The surface this binder covers is made of a helix, a neighbouring strand and the loops around them, on the UPF0102 protein NCTC11190_00252 from Rikenellaceae. The binder is a nanobody of 121 residues, numbered sequentially along the chain and not by an antibody scheme. Every structure and change in binding described here is computed, with nothing measured in the lab.

Target sequence: MTGRIDIGMQGEELAAAYLSAWGWSIAARRWRDGTPHGLKTDIDIVALSPDGVYHFVEVKTRTAAPGPDRRPEAAVTPAKAQRMIRAAERYMAAGKLDGEIAIDLIAVVLDGGSETPVIRYYADVAR

Starting nanobody: QVQLVETGGGLVQPGGSLRLSCTASGFTYSIYNSNWVRQAPGKGLEWLSSISSASGPELYADSVKGRFTISRDNAKNTLYLQMNSLQPDDTAVYFCAKITPVSPNLFEMYWGQGTQVTVSS

Backbone model:
Amino acid sequence: MTGRIDIGMQGEELAAAYLSAWGWSIAARRWRDGTPHGLKTDIDIVALSPDGVYHFVEVKTRTAAPGPDRRPEAAVTPAKAQRMIRAAERYMAAGKLDGEIAIDLIAVVLDGGSETPVIRYYADVAR
Amino acid sequence: QVQLVETGGGLVQPGGSLRLSCTASGFTYSIYNSNWVRQAPGKGLEWLSSISSASGPELYADSVKGRFTISRDNAKNTLYLQMNSLQPDDTAVYFCAKITPVSPNLFEMYWGQGTQVTVSS
């Protein structure tokens, strides 16, 4: 049996591998501001691009809709964007960091007809 | 449809070598870069190496630098990973992955089904 990527627990791993393939460094994964161990995270991945921008990356698993719709899901509402921005600000403050931030989305897309997931990277989704 | 197929895996003794191949078909957009990633039993994914379609540098993870070499043959539409000085810790399923730009703010990464490499006495 050939090996296959395990999609369930692997979504953040796929996202981290994707960001590393761009030459970015992973500054944090599953970051929590005071949250007890094992509870939900505030930020899935924090990555630093070579030009010094802190990227705050949300990772979601999505079931592919029929057809070529690649737009961000409706879940990037103004309220969701504000929550992502506040979490990014908490990270920057906690580390006493200066710099530009960006809010990005990685979707791990499950296609019922495909044996492997597709990783979709959506840049700058909080604007 | 997009298809990536890895071959060349197998059983090898410590200190041995293998060359993995990845053939690609079905892409409608240009390839931005091509990658090797592995998953050891019970472990997460580990990015190993990248090669760009442009003239950027080949990149390697520290764990394989000096032992593994990424290369490509455009005439055969094939990506390679030459693996030397293999050790038991290199036992894993090896995947090729390719990133393609879909639009200015959207990139997709596609994966193959993987090939098993087992390093044991």

Each round alters the working design, the best variant up to that point.

## Round 1: Y32F

Binder Y32, in CDR1, rests against target W22. Will Y32F let the binder engage the target more strongly? No, it is predicted to bind about as strongly. F32 still meets W22, suggesting that the hydroxyl adds little. The working design keeps Y32.

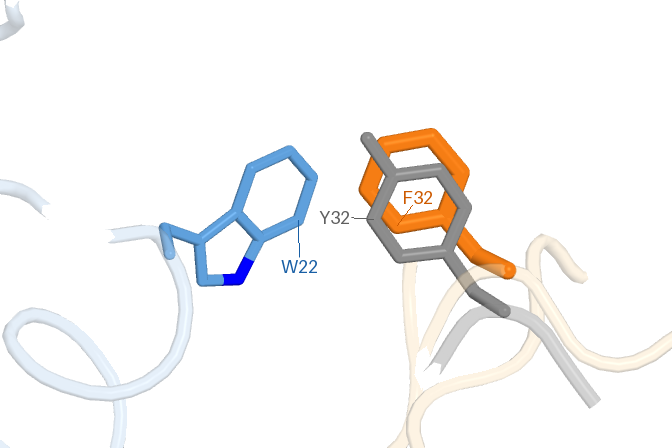
Y32F beside target W22, with the old side chain in gray, the new one in orange and the target in blue. Only one of the repeated predictions is pictured each time, with dashes for its possible hydrogen bonds; the description keeps to bonds found in a majority of the models.

## Round 2: P57S

Binder P57, in CDR2, has no lasting contact with the target. Is the P57S variant a stronger or weaker binder than the working design? Stronger, by prediction, so the swap is carried forward. Serine makes no lasting contact either, which leaves the gain unexplained, although removing a rigid proline may let the loop settle differently.

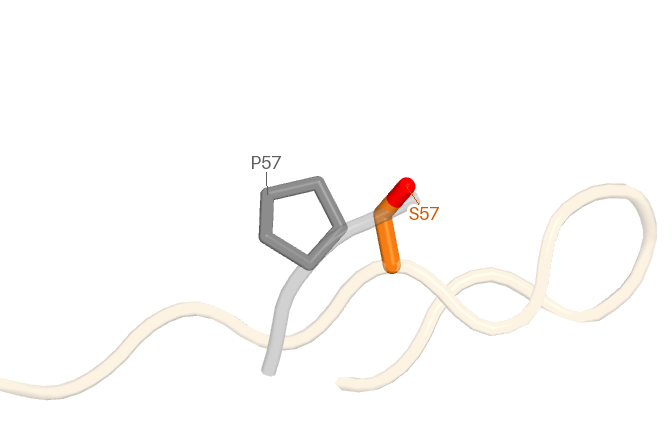
P57S, with no target residue near enough to show.

## Round 3: N105Y

In CDR3, binder N105 lies against target A123, and their backbones share a hydrogen bond. Should we keep or toss N105Y? Toss it; predicted binding worsens. Tyrosine only grazes target Y121, Y122 and A123, and the hydrogen bond is gone. The larger ring probably pulls this part of the loop off the target strand.

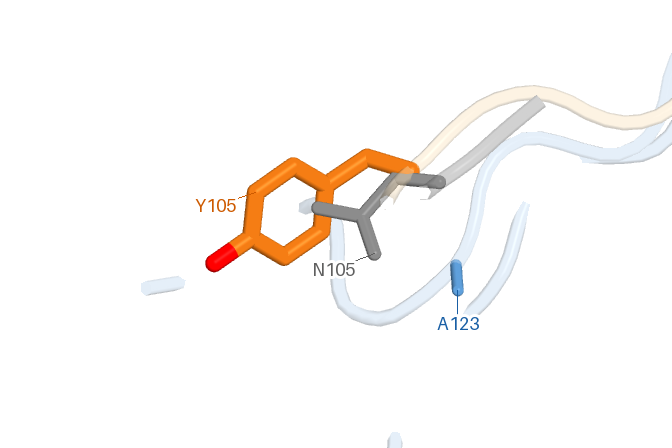
N105Y beside target A123.

## Round 4: N33L

Binder N33, in CDR1, hydrogen-bonds to the backbone of target A21. Is N33L an upgrade or a downgrade for binding? A predicted upgrade, and it joins the working design. Leucine gives up the bond and leans on target W22. This end of the helix seems to reward nonpolar contact from position 33 more than a polar link.

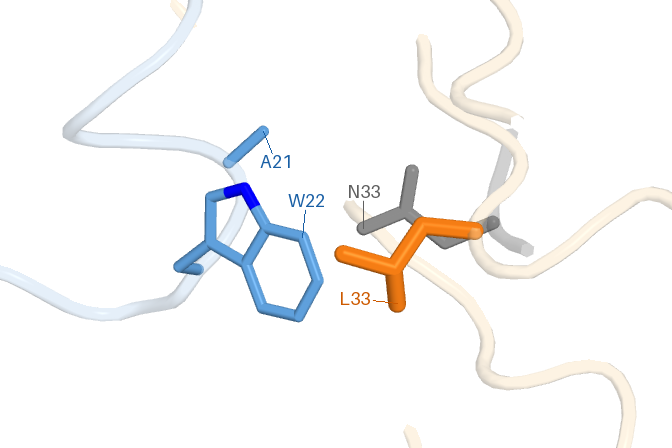
N33L with target A21 and W22.

## Round 5: A54G

Binder A54, in CDR2, makes no consistent contact with the target. Will A54G tighten the binder's hold? No, the modelled hold is about the same, and A54 stays. A hydrogen bond appears elsewhere, between binder Y110 and target R70, without evident benefit. The lost methyl group is probably too remote to matter.

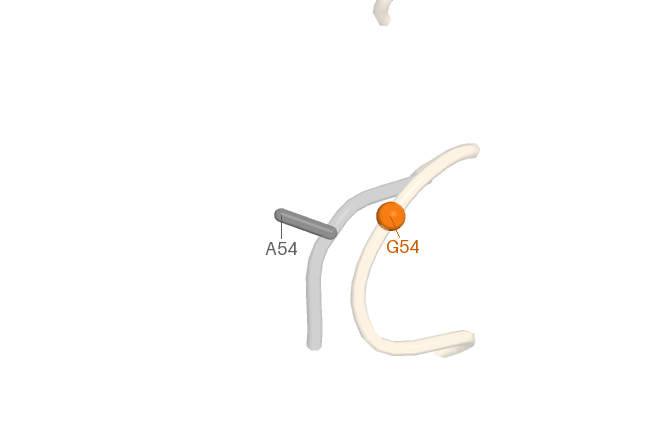
A54G, with no target residue close enough to draw.

## Round 6: L33K

Binder L33 now sits against target W22. Does L33K make a stronger or weaker binder? A weaker one, as computed, so leucine remains. Lysine still reaches W22, but in the framework L45 loses its backbone hydrogen bond to target E13, and W111 parts from target A17. A charged tip likely suits this nonpolar patch less well than leucine does.

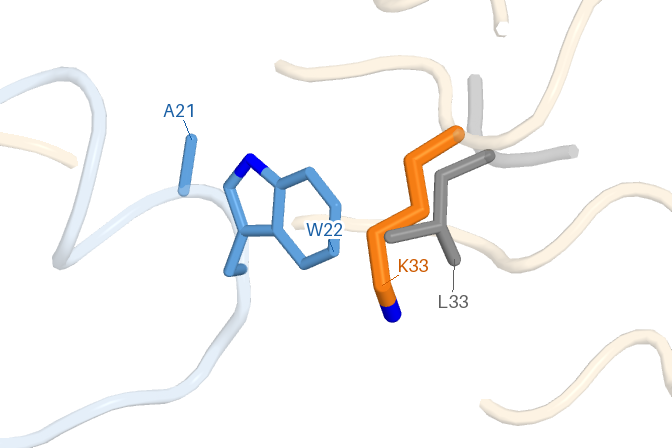
L33K with target A21 and W22.

## Round 7: I99E

Binder I99, in CDR3, nestles against Y18 and W22 of the target helix. Is I99E one to keep or to toss? Toss; predicted binding worsens sharply. Glutamate touches both rings and hydrogen-bonds to each, while binder F107 loses contact with W22. The new bonds probably cannot repay the cost of burying a charge and losing isoleucine's fit.

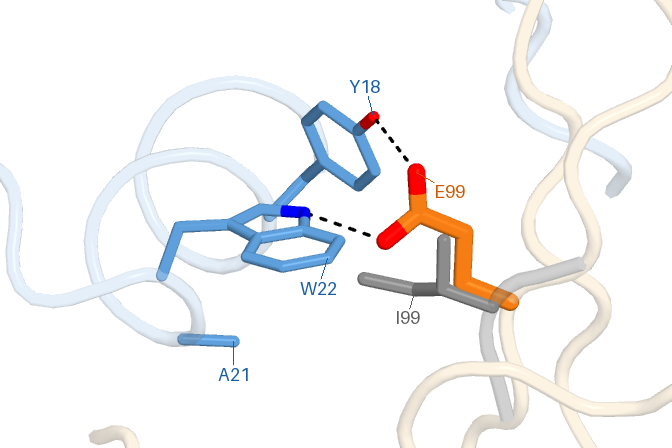
I99E with target Y18, A21 and W22.

## Round 8: Y32F and I99E

Binder Y32 and I99 both touch target W22, and I99 also meets target Y18. Is pairing Y32F with I99E an upgrade or a downgrade? A large downgrade in the prediction, and neither swap is kept.

E99 again bonds to both rings, F32 has no stable target contact, and the framework links from L45 to target E13 and from W111 to target A17 are lost as in round 6. Since I99E alone causes a large drop, it is the likely cause here.

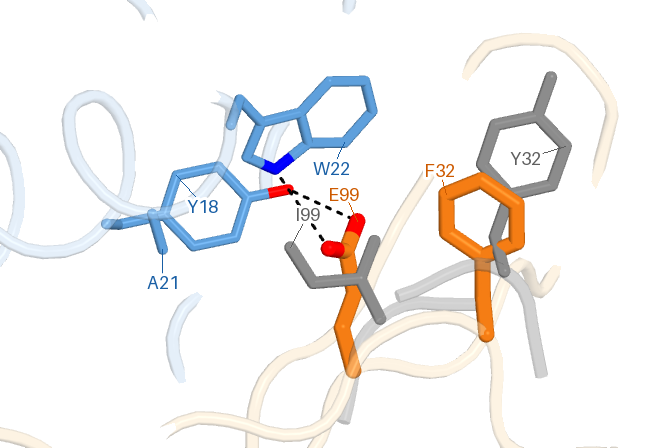
Y32F and I99E with target Y18, A21 and W22.

## Round 9: Y32I and F107Y

Binder Y32 touches target W22. So does F107 in CDR3, which also lies against target Y121 and pairs with its backbone. Will Y32I with F107Y let the binder engage more strongly? Yes, more strongly by prediction, and both enter the working design.

The new residues preserve the old contacts. Elsewhere, binder L33 reaches target A21, binder L45 reaches target M9, and binder Q113 forms a backbone hydrogen bond with target R4. The nanobody may be seating itself better, but neither swap can be credited alone.

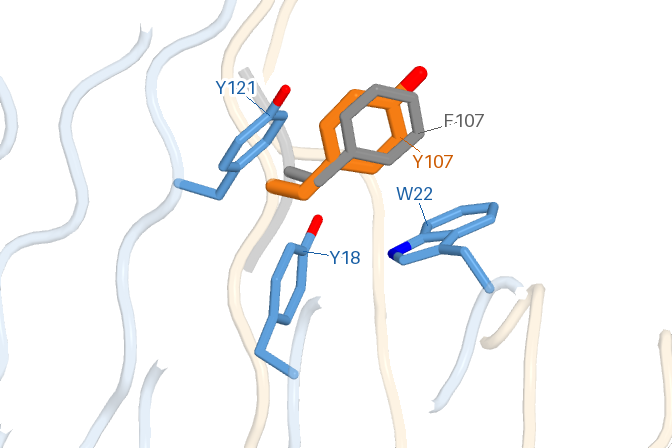
F107Y with target Y18, W22 and Y121.

## Round 10: Y107K

Binder Y107 contacts target W22 and Y121 and bonds to the latter's backbone. Is the Y107K variant stronger or weaker? Neither; its computed binding is about on par, and Y107 stays. Lysine retains the W22 contact and the backbone bond but no longer packs against Y121. Nearby, binder L106 gains target R120 while binder N105 stops resting on target A123. An aromatic ring appears to be optional here.

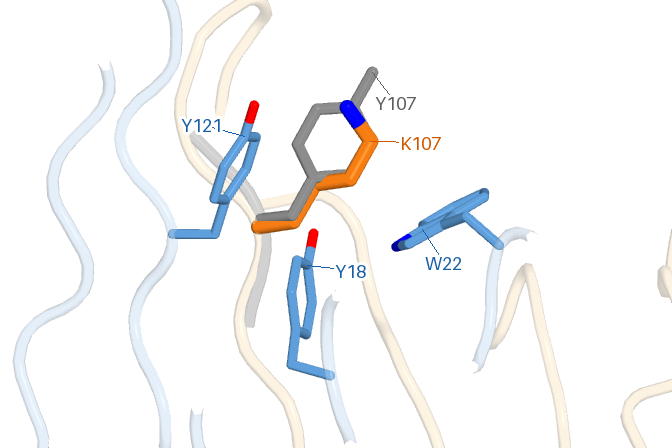
Y107K with target Y18, W22 and Y121.

## Round 11: Y107S

Y107S puts a very short side chain in place of the binder ring that touches target W22 and Y121. Keep or toss? Either, as predicted binding is essentially unaffected, so the working design stands.

Serine retains only the backbone bond to Y121. Its neighbours shift as in round 10, and the links to target M9 and R4 gained in round 9 disappear. Position 107 seems to contribute mainly through its backbone.

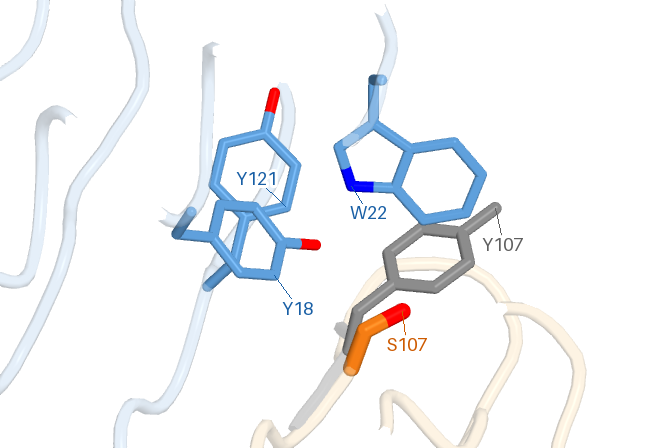
Y107S with target Y18, W22 and Y121.

## Round 12: I99F

Binder I99 still lies against target Y18 and W22. Is I99F, which brings a ring of its own, an upgrade or a downgrade? A steep downgrade in modelled binding, and I99 stays.

Phenylalanine touches both residues plus target A21, which binder N35 now meets too. However, the framework loses L45's contact with target M9 and the hydrogen bonds to target E13 and R4. The extra bulk may push the nanobody out of position.

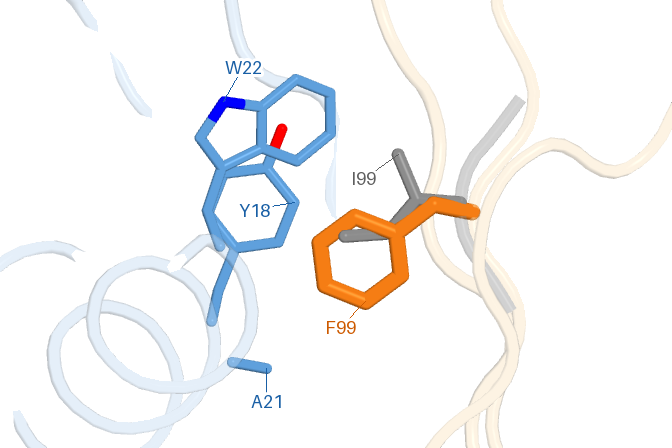
I99F with target Y18, A21 and W22.

## Round 13: I99L and Y107F

Binder I99 meets target Y18 and W22, and binder Y107 meets target W22 and Y121. Will the conservative pair I99L and Y107F strengthen engagement? No, it is predicted to be far weaker, and both are dropped.

Both positions keep their partners, and binder N35 gains target A21, but binder I32 leaves W22 and binder L45 leaves target E13. Neither swap is tested alone on this design. Given the tolerance at 107, though, suspicion falls on leucine, which branches farther from the backbone than isoleucine.

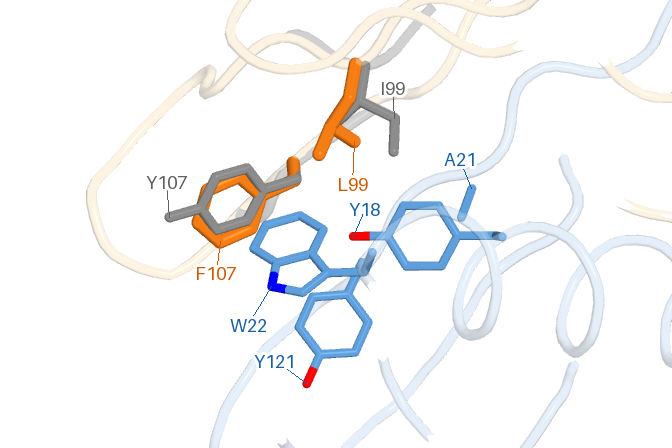
I99L and Y107F with target Y18, A21, W22 and Y121.

## Round 14: Y107R

Y107R places a long, charged side chain where the binder's tyrosine touches target W22 and Y121. Is this variant a stronger or weaker binder? Neither; the prediction puts it roughly level, and Y107 remains. Arginine holds the W22 contact and the backbone bond to Y121, with the same shifts elsewhere as serine. This again suggests that the backbone matters most.

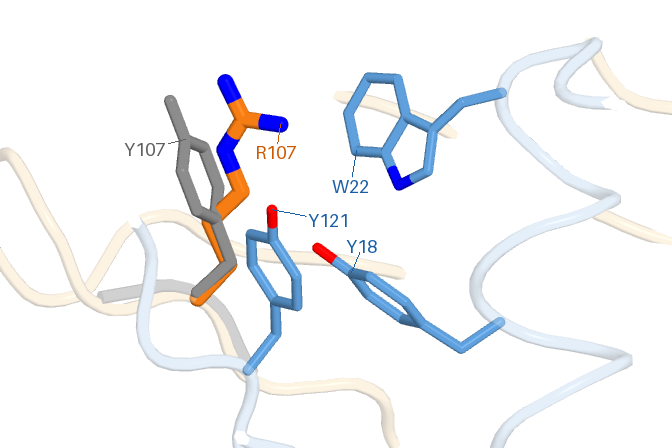
Y107R with target Y18, W22 and Y121.

## Round 15: S50Q

Binder S50, in CDR2, hydrogen-bonds to the backbone of target A21. Do we keep or toss S50Q? Toss; computed binding is much worse. Glutamine also bonds to that backbone, but binder L33 loses A21, and binder Q1 picks up target G113. The longer side chain probably needs more room and displaces the binder from the helix.

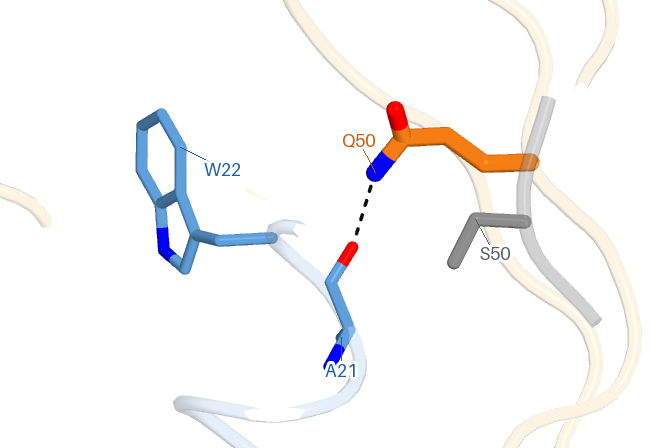
S50Q with target A21 and W22.

## What this target wants

The best design overall comes from round 9. It carries Y32I, N33L, P57S and F107Y, has a confidently modelled interface, and is predicted to bind far better than the start.

Its sequence: QVQLVETGGGLVQPGGSLRLSCTASGFTYSIILSNWVRQAPGKGLEWLSSISSASGSELYADSVKGRFTISRDNAKNTLYLQMNSLQPDDTAVYFCAKITPVSPNLYEMYWGQGTQVTVSS

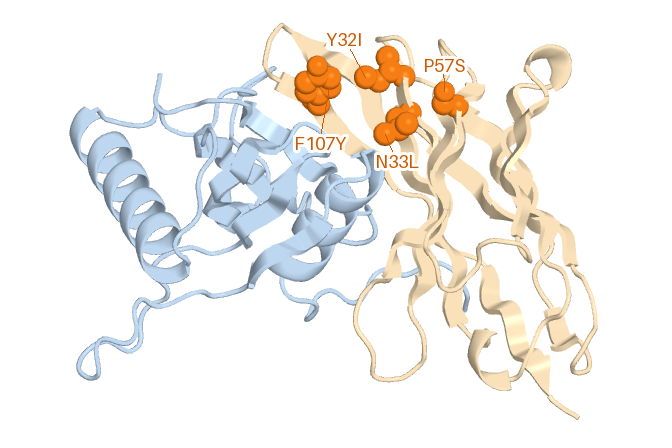
The whole final complex, with the target in pale blue, the binder in pale orange and side chains that differ from the start as orange spheres.

Around target Y18, A21 and W22, the predictions favor closely fitting side chains: isoleucine at binder position 99, nonpolar leucine at 33 and a small hydrogen-bonding serine at 50. Isoleucine at 32 is favored in company with Y107, and serine is preferred to proline at 57, away from the interface.

Along the target strand, they favor backbone pairing of binder N105, Y107 and M109 with target A123, Y121 and I119, leaving wide freedom in the side chain at 107. Binder E108 adds a salt bridge to target R120, and framework L45, W47, F95 and W111 cover the helix and target I5, although no round varies these residues.

The predictions argue against lysine at 33, tyrosine at 105, glutamine at 50, and added charge or bulk at 99, where even altered branching looks risky. On this surface they favor a good fit over extra contacts or hydrogen bonds.